# Case Study: Antibody Recognition of a DUF1320 Domain-Containing Protein

The target is a DUF1320 domain-containing protein from Spirochaetota, and the binder is an antibody Fv, numbered sequentially along each chain. All structures and effects described here come from computational prediction, not measurement, and may not reflect real binding.

Target sequence: MLYCSKEDIFTQMDKVKVKAQLQDSGEQGNEWEIKLEKLISNATSEIDGFIRNRYSVPLSPVPAFIRDICIRIVKYKIVMRKGFVEKAPEQVIVEDYKFAIRQLERVMKGELDIGLQISSTESVTTPKVLVKTKKRIFDDEFWRGF
Starting VH and VL: VH: QVQLQESGAEVMKPGASVKISCKATGYNITFYDTEWMKQRPGGGLEYIGEIDPADGETYYNEKFKGKATFTADTSSNTAYMQLSSLTSEDSAVYYCARWDYETNYWGQGTTLTVSS VL: DIELTQSPATLSVTPGDSVSLSCRASQSISQALHWYQQKSHEPPRLLIKYANMLESGIPSRFSGSGSGTDFTLSINSVETEDFGMYFCGQTYTYPKTFGGGTKLEIK

Folding the sequences together gives this model.
Amino acid sequence: MLYCSKEDIFTQMDKVKVKAQLQDSGEQGNEWEIKLEKLISNATSEIDGFIRNRYSVPLSPVPAFIRDICIRIVKYKIVMRKGFVEKAPEQVIVEDYKFAIRQLERVMKGELDIGLQISSTESVTTPKVLVKTKKRIFDDEFWRGF
Amino acid sequence: QVQLQESGAEVMKPGASVKISCKATGYNITFYDTEWMKQRPGGGLEYIGEIDPADGETYYNEKFKGKATFTADTSSNTAYMQLSSLTSEDSAVYYCARWDYETNYWGQGTTLTVSS
Amino acid sequence: DIELTQSPATLSVTPGDSVSLSCRASQSISQALHWYQQKSHEPPRLLIKYANMLESGIPSRFSGSGSGTDFTLSINSVETEDFGMYFCGQTYTYPKTFGGGTKLEIK
């Protein structure tokens, strides 16, 4: 199960630039696309690592929040693959990645609800209030702060 | 390739101050926090704190407030830790590090000896 | 501050043995526990992040497990380069803290 697709990445990054970051000297054909699929798979596994203490993984359906997180992680991995070179555009990618990881840590800690049924830690103590508070944290107002 | 290079070993007298540098290569320090740790001979690691070089924001472990001061110079891509009012308890190896959730890089360590 | 208690303090083994190292937190830290290896005169090296995620470039004979307060680092078929100190560290809350370490030595 993958949390985002190659098409999701190409919607946000120029396909030619993605290829340039992933293709190594002497490679032929579609090896860069295979590397992209591997990056998506690795990002998916990393997301599972953060959330599996609270949710049954792989997630189904994939929440839009999680797909966005996956896209941010994959974009970071693409841009940084050949090392840091530069400036403002790379800084935005790094900040998006840090934000993504920070949100995953909040999910891991129980501070952010992704809108799915919690599986492994059914309400540790006082369940009723916690469930309603979590849904409000994940609403549109939360995302507008970006 | 990412590398953190610390300044060389220091021998200092009690009451003095020392400034340890941590020069980053392979990345821009404004992208990541720089952490500082202390390790005494035969002892465990202690977290001193960290700095965000992009805006100068710092966190200090309460044990080291007043002892350690962090700064960064983005033009030289270097983070610094100053230790003040040195005592023999400050004799240790000091590390800088970068934690970015995907990987972790450490400097080679700076040995500080405080003796009269 | 969150205390991390590592056990045993020393573990003597023969190359080829499989071993487990323990780290216990004084309160729940979820999965925000990381494992480091440190050899003499070297900085620590990250092995496992967030309890169970293998760091890139680390051999697959290393694995981690646990959540909450009890964590385990496992080394399947110890090799001679694996001898040294092992630390756990937590990033759940400030200040970040480390365990006292487990020395893995040749029997």
């Amino acid at each position: 199960m993958l949390y985002c697709s190659k098409e999701d990445i190409f919607t946000q990054m120029d396909k030619v630039k993605v290829k340039a970051q992933l293709q190594d000297s002497g490679e032929q054909g579609n090896e860069w696309e295979i590397k992209l699929e591997k990056l998506i798979s690795n990002a998916t596994s990393e997301i599972d690592g953060f959330i599996r203490n609270r949710y049954s993984v792989p997630l189904s359906p994939v929440p839009a929040f999680i797909r966005d997180i996956c896209i941010r992680i994959v974009k970071y991995k693409i841009v940084m693959r050949k090392g840091f070179v530069e400036k403002a555009p790379e800084q935005v990618i790094v900040e998006d990645y840090k934000f993504a990881i920070r949100q995953l840590e909040r999910v891991m800690k129980g501070e952010l609800d992704i809108g799915l049924q919690i599986s492994s830690t059914e309400s540790v103590t006082t369940p009723k209030v916690l469930v309603k508070t979590k849904k409000r944290i994940f609403d549109d107002e939360f995302w507008r702060g970006f | 390739q990412v590398q953190l290079q610390e300044s060389g070993a220091e021998v200092m007298k009690p009451g003095a101050s020392v400034k340890i540098s941590c020069k980053a290569t392979g990345y821009n320090i404004t992208f990541y926090d720089t952490e500082w740790m202390k390790q005494r001979p035969g002892g465990g690691l202690e977290y001193i704190g960290e700095i965000d070089p992009a805006d100068g924001e710092t966190y200090y472990n309460e044990k080291f407030k007043g002892k350690a001061t962090f700064t960064a110079d983005t033009s030289s891509n270097t983070a610094y830790m100053q230790l003040s009012s040195l005592t023999s308890e400050d004799s240790a190896v000091y590390y800088c590090a970068r934690w970015d959730y995907e990987t972790n890089y450490w400097g080679q360590g700076t040995t500080l000896t405080v003796s009269s | 501050d969150i205390e991390l208690t590592q056990s045993p303090a020393t573990l003597s083994v023969t190359p080829g043995d499989s071993v487990s190292l323990s780290c216990r937190a004084s309160q729940s830290i979820s999965q925000a526990l990381h494992w480091y290896q440190q050899k003499s005169h070297e900085p620590p090296r990250l092995l496992i992040k967030y309890a169970n995620m293998l760091e890139s470039g680390i051999p697959s004979r290393f694995s981690g497990s646990g959540s909450g307060t009890d964590f385990t680092l496992s080394i399947n078929s110890v090799e001679t380069e694996d001898f040294g100190m092992y630390f756990c560290g937590q990033t759940y809350t400030y200040p970040k803290t480390f365990g006292g370490g487990t020395k893995l030595e040749i029997k």

## 1. VL A32F + VL N52Y

Under VL A32F + VL N52Y, in CDR-L1 and CDR-L2, binding to the target is predicted to be far better. In the template, VL Ala32 only grazes target Met108, and VL Asn52 only grazes Arg52. In the mutant, VL Phe32 packs against target Glu105, Met108 and Lys109, while VL Tyr52 packs on Gly49 and Arg52 and its side chain hydrogen-bonds to the Gly49 backbone. The likely reason is that two small side chains give way to broad aromatic ones with more surface to bury. The pose also shifts, and the two mutations are not separated. This mutant becomes the template.

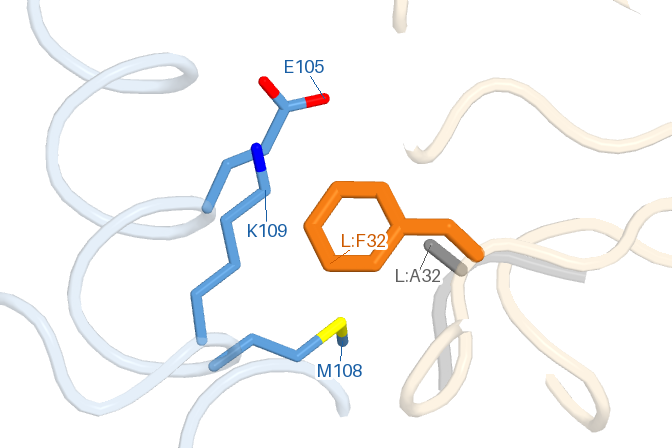
Close-up of VL A32F, with the old side chain in gray, the new one in orange, and target residues Glu105, Met108 and Lys109 in blue. These views use one predicted model apiece and draw its polar contacts as dashes; a bond that most other predictions lack is treated as absent in the text.

## 2. VL F32R + VL M53Q

For the VL F32R + VL M53Q variant, the predicted strength of binding shrinks greatly. The first mutation replaces the CDR-L1 aromatic that covers target Glu105, Met108 and Lys109. The second replaces a CDR-L2 methionine that packs on target Gly49 and Phe50. The model does not place the mutant reliably, so its new contacts cannot be read. Plausibly, exchanging two mostly apolar side chains for a charged and a polar one weakens the packing, but the share of each is unknown. The template stays.

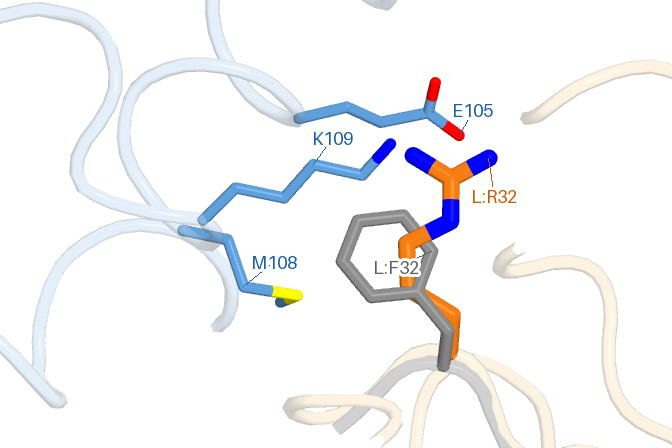
Close-up of VL F32R, with the variant laid onto the earlier design's pose, near target Glu105, Met108 and Lys109.

## 3. VH Y32F + VH Y101F

Next to the template, the VH Y32F + VH Y101F mutant, altered in CDR-H1 and CDR-H3, is expected to bind the target better. VH Tyr32 hydrogen-bonds to target Tyr76 and packs on Val94. VH Phe32 gives up that bond but packs on Tyr76, Val94 and Lys98. At position 101 the packing on target Tyr97, Lys98 and Ile101 is unchanged. Elsewhere, VH Thr30 gains a hydrogen bond to target Gln91, and VH Glu102 loses a backbone one to Tyr97. One inference is that the less polar phenylalanine suits these largely buried contacts. The pair is carried forward together.

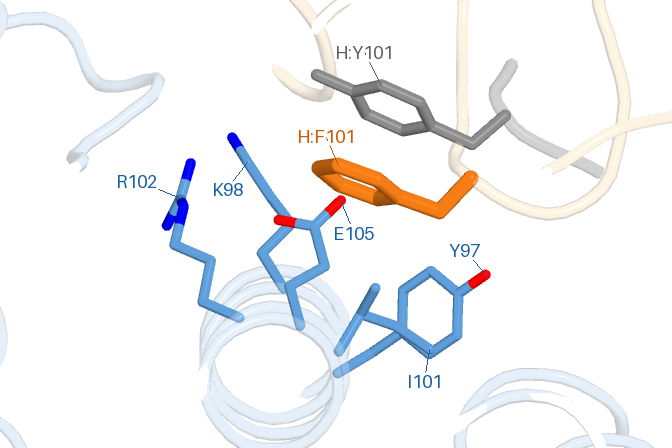
Close-up of VH Y101F, with target Tyr97, Lys98, Ile101, Arg102 and Glu105.

## 4. VH F32Y + VL F32W

Incorporating VH F32Y + VL F32W is predicted to reduce affinity greatly. The first mutation restores the CDR-H1 tyrosine where phenylalanine packs on target Tyr76, Val94 and Lys98. The second enlarges the CDR-L1 aromatic resting on Glu105, Met108 and Lys109. No dependable placement emerges for the mutant, so its contacts offer no explanation. Tryptophan's extra bulk may fit poorly at VL 32, though the VH change could be equally to blame. The template is kept.

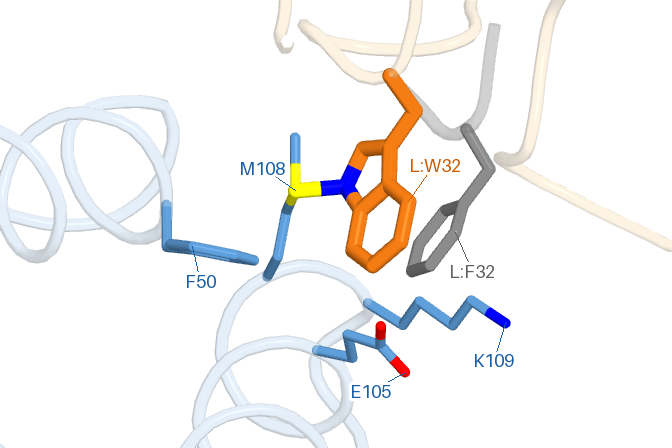
Close-up of VL F32W, with target Phe50, Glu105, Met108 and Lys109.

## 5. VH G26E + VH D55G

Under VH G26E + VH D55G, binding to the target is predicted to be about the same. VH Gly26, at the start of CDR-H1, shares a backbone-to-backbone hydrogen bond with target Phe84. VH Glu26 loses it and merely brushes the Gly83–Val85 loop. VH position 55, in CDR-H2, has no steady target contact with either residue. The lost bond therefore seems to matter little, at least in this combination. The template does not change.

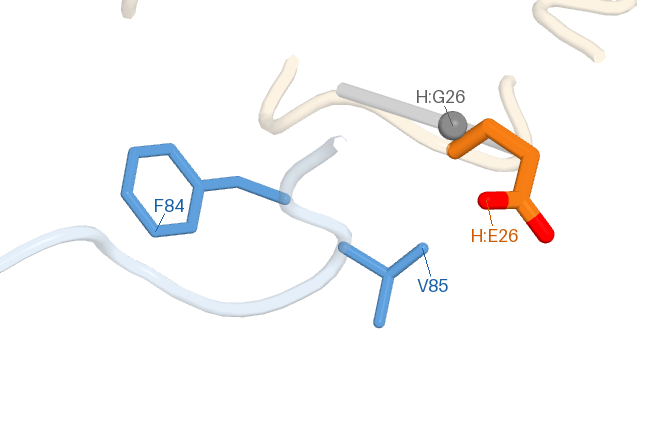
Close-up of VH G26E, with target Phe84 and Val85.

## 6. VH F31Y + VH E57D

For the VH F31Y + VH E57D variant, the predicted strength of binding essentially persists. In CDR-H1, VH Phe31 packs on target Met80, Gln91 and Val94, and its backbone hydrogen-bonds to Lys98. VH Tyr31 keeps all of these contacts, even though the pose shifts. VH position 57, in CDR-H2, lacks steady contact before and after. The result fits an aromatic ring being retained at VH 31, with the added hydroxyl bringing no evident gain. The template remains in place.

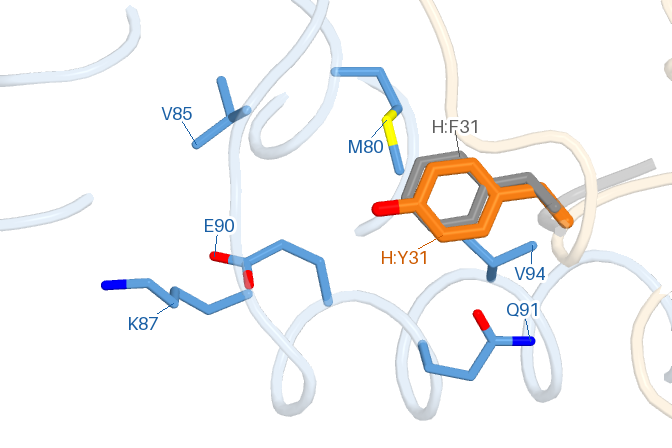
Close-up of VH F31Y, with target Met80, Val85, Lys87, Glu90, Gln91 and Val94.

## 7. VH D100E + VH E102P + VL S30N

Next to the template, the VH D100E + VH E102P + VL S30N mutant, altered in CDR-H3 and CDR-L1, is expected to bind the target better. VH Asp100 makes a backbone hydrogen bond to target Tyr97; VH Glu100 instead hydrogen-bonds to Tyr76. VH Glu102 forms a salt bridge with target Lys77 but also lies close to the like-charged Glu46, and VH Pro102 touches neither steadily. VL Ser30 loses its side-chain bond to the Met108 backbone, as VL Asn30 makes only slight contact. Relief of the repulsion near Glu46 may help, but the three mutations cannot be told apart. All three enter the template.

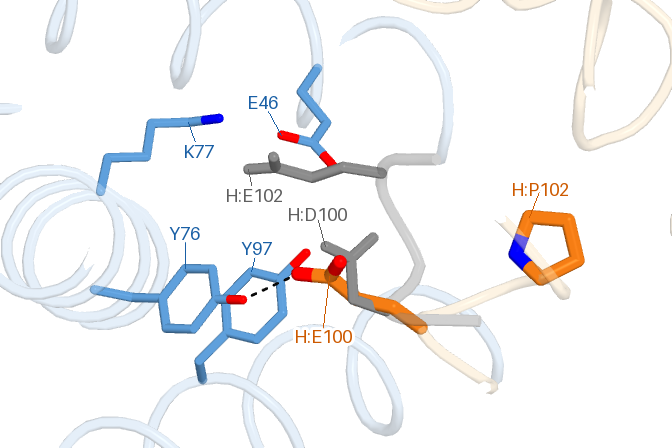
Close-up of VH D100E and VH E102P, with target Glu46, Tyr76, Lys77 and Tyr97.

## 8. VH N28L + VH F101I + VL F32L

Incorporating VH N28L + VH F101I + VL F32L is predicted to reduce affinity. In CDR-H1, position 28 makes only marginal contact either way. In CDR-H3, VH Phe101 packs on target Lys98, Ile101 and Arg102, whereas VH Ile101 retains only Ile101. In CDR-L1, VL Leu32 still packs on target Met108 and Lys109 but loses Glu105. Aliphatic side chains, lacking a flat aromatic ring, probably cover these sites less fully. The template is unchanged.

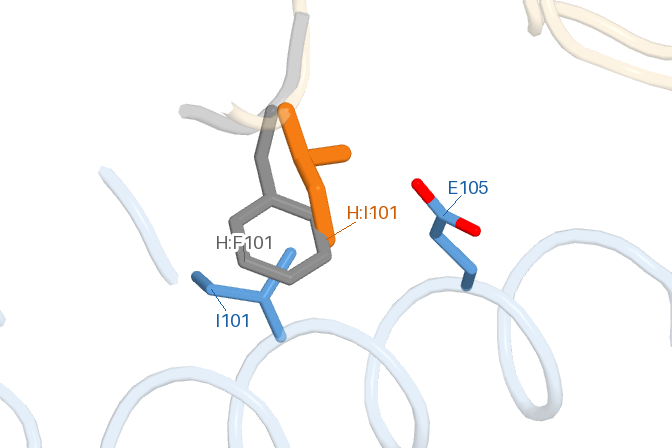
Close-up of VH F101I, with the old binder laid onto the new pose, near target Ile101 and Glu105.

## 9. VH Y27V + VH F31Y + VL Y50D

Under VH Y27V + VH F31Y + VL Y50D, binding to the target is predicted to be far worse. VH Tyr27 has only a light touch on target Phe84, and VH F31Y was nearly neutral in its earlier pairing. VL Tyr50, in CDR-L2, does more: it packs on target Phe50, Glu105 and Met108 and hydrogen-bonds to Glu105. The mutant's placement is too uncertain to read. An aspartate facing Glu105 would put like charges together, which makes VL Y50D a reasonable suspect but not a proven one. The template holds.

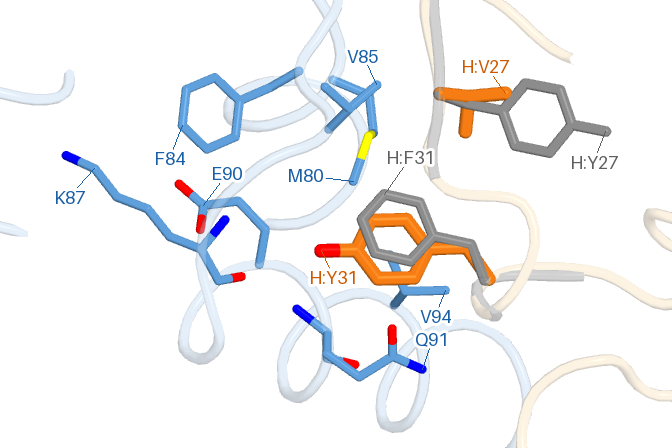
Close-up of VH F31Y and VH Y27V, with the variant laid onto the earlier design's pose, near target Met80, Phe84, Val85, Lys87, Glu90, Gln91 and Val94.

## 10. VL F32H + VL Y52F

For the VL F32H + VL Y52F variant, the predicted strength of binding shrinks. VL His32 packs only on target Lys109, where VL Phe32 also covers Glu105 and Met108. VL Phe52 still packs on target Gly49 and Arg52 but no longer hydrogen-bonds to the Gly49 backbone, as it lacks tyrosine's hydroxyl. Either loss might contribute. The template continues as before.

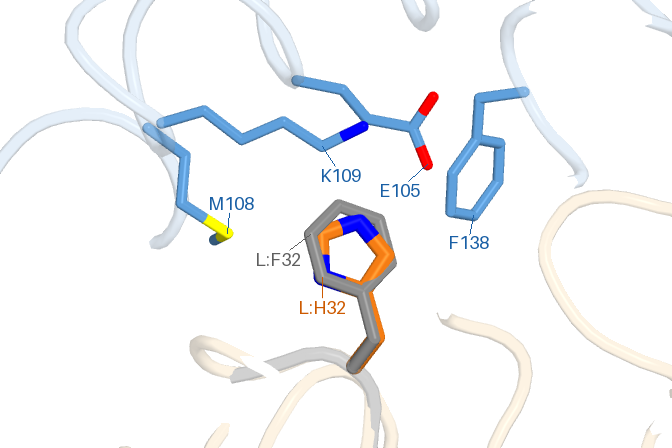
Close-up of VL F32H, with the old binder laid onto the new pose, near target Glu105, Met108, Lys109 and Phe138.

## 11. VH Y27F + VH F31E + VL Q31W

Next to the template, the VH Y27F + VH F31E + VL Q31W mutant is expected to bind the target far worse. VH Phe31 packs on target Met80, Glu90, Gln91 and Val94, and VL Gln31 hydrogen-bonds to Asn53 and packs on Met108. In the mutant the binder adopts a different pose, and none of the three altered residues keeps a steady target contact. A negative charge at VH 31 probably sits badly beside Glu90 and the apolar residues there, though the other mutations may share the cost. The template is retained.

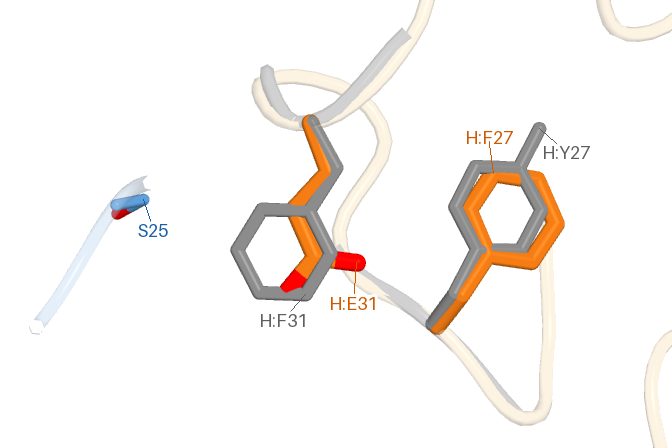
Close-up of VH F31E and VH Y27F, with the old binder laid onto the new pose, near target Ser25.

## 12. VH G26R + VH E100D + VL Y50W

Incorporating VH G26R + VH E100D + VL Y50W is predicted to reduce affinity. VH Arg26 gains a backbone-to-backbone hydrogen bond with target Phe84, and VH Asp100 bonds to both Tyr76 and Tyr97. VL Trp50, however, loses the hydrogen bond to Glu105 and the packing on Met108, while VH Phe32 loses its contact with Val94. The losses around VL 50 may outweigh the gains, although the mutations were not tried apart. The template is not replaced.

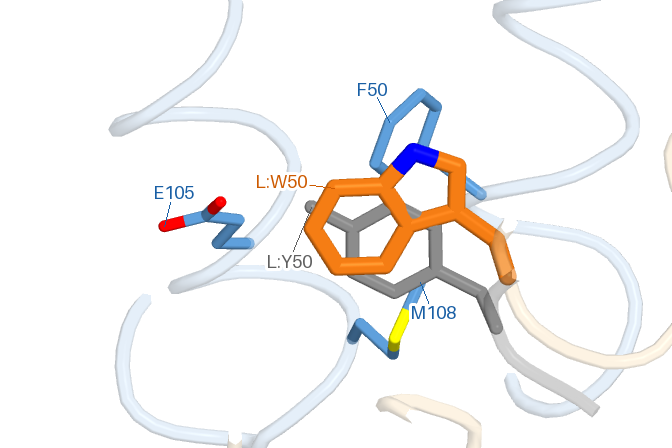
Close-up of VL Y50W, with target Phe50, Glu105 and Met108.

## 13. VH T30P + VL F32Y

Under VH T30P + VL F32Y, binding to the target is predicted to be worse. VH Thr30, in CDR-H1, hydrogen-bonds to target Gln91 through both its backbone and its side chain; VH Pro30 has no steady contact. VL Tyr32 keeps the packing on Glu105, Met108 and Lys109, but VL Tyr92 loses its own on Lys109. Proline lacks threonine's hydroxyl, so the missing bonds to Gln91 are a likely factor. The template survives.

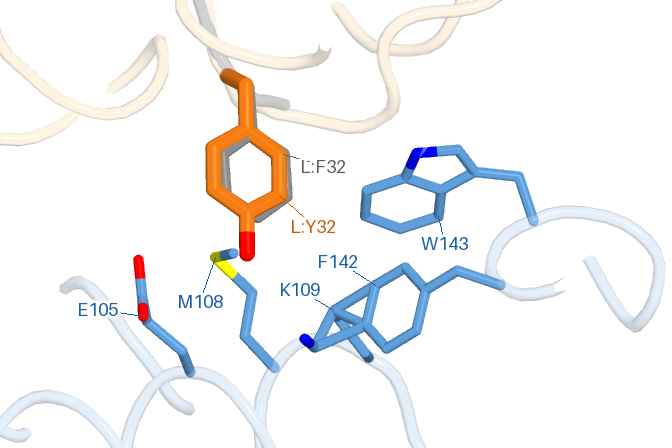
Close-up of VL F32Y, with the old binder laid onto the new pose, near target Glu105, Met108, Lys109, Phe142 and Trp143.

## 14. VH F32Y + VL F32R

For the VH F32Y + VL F32R variant, the predicted strength of binding shrinks greatly. Both mutations replace a phenylalanine that packs on the target: VH Phe32 on Tyr76, Val94 and Lys98, and VL Phe32 on Glu105, Met108 and Lys109. The model gives no trustworthy placement, so contacts cannot assign the blame. A charged arginine in place of an apolar ring is one plausible cause. The template stands.

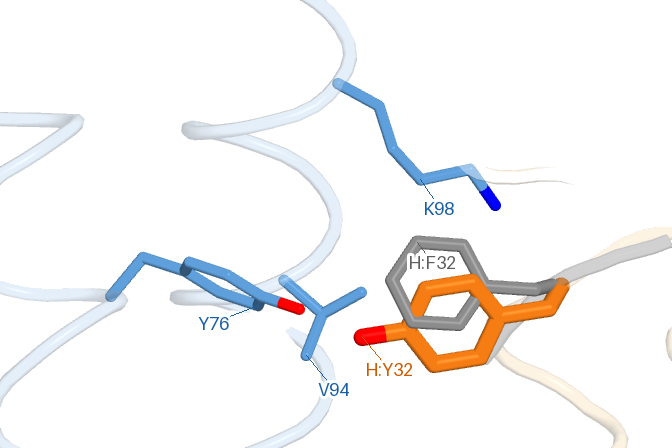
Close-up of VH F32Y, with the variant laid onto the earlier design's pose, near target Tyr76, Val94 and Lys98.

## The best design

The overall best is the mutant from trial 7, which combines VH Y32F, D100E, Y101F and E102P with VL S30N, A32F and N52Y. It is predicted to bind far better than the starting design.

Final VH and VL: VH: QVQLQESGAEVMKPGASVKISCKATGYNITFFDTEWMKQRPGGGLEYIGEIDPADGETYYNEKFKGKATFTADTSSNTAYMQLSSLTSEDSAVYYCARWEFPTNYWGQGTTLTVSS VL: DIELTQSPATLSVTPGDSVSLSCRASQSINQFLHWYQQKSHEPPRLLIKYAYMLESGIPSRFSGSGSGTDFTLSINSVETEDFGMYFCGQTYTYPKTFGGGTKLEIK

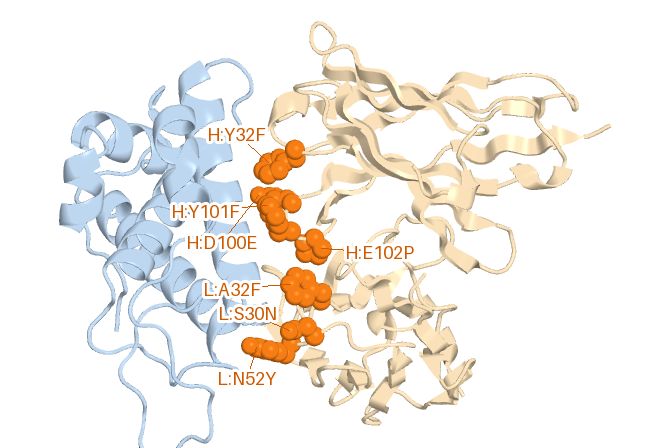
The whole final complex, with the target in pale blue, the binder in pale orange, and the side chains that differ from the start as orange spheres.

## What this target wants from a binder

The predictions favor aromatic side chains over the target's helices. At VL 32, phenylalanine outranks every replacement tried (Arg, Trp, Leu, His and Tyr), though always alongside other mutations. VH 32 also favors phenylalanine over tyrosine, and VH 101 favors phenylalanine over isoleucine, with the same caveat. VH 31 tolerates tyrosine in one pairing, while glutamate appears in a far weaker combination.

Polar groups help at particular points. Tyrosine looks best at VL 50, facing Glu105, and at VL 52, reaching the Gly49 backbone. Threonine at VH 30 and glutamine at VL 31 serve Gln91 and Asn53, and glutamate at VH 100 reaches Tyr76. VL Met53 is best left apolar.

What to avoid, with the doubt that combined mutations bring, is charge at VL 32 or VH 31, aspartate at VL 50 and proline at VH 30. VH 55 and VH 57 lie outside the steady contacts, and the changes tried there make little predicted difference.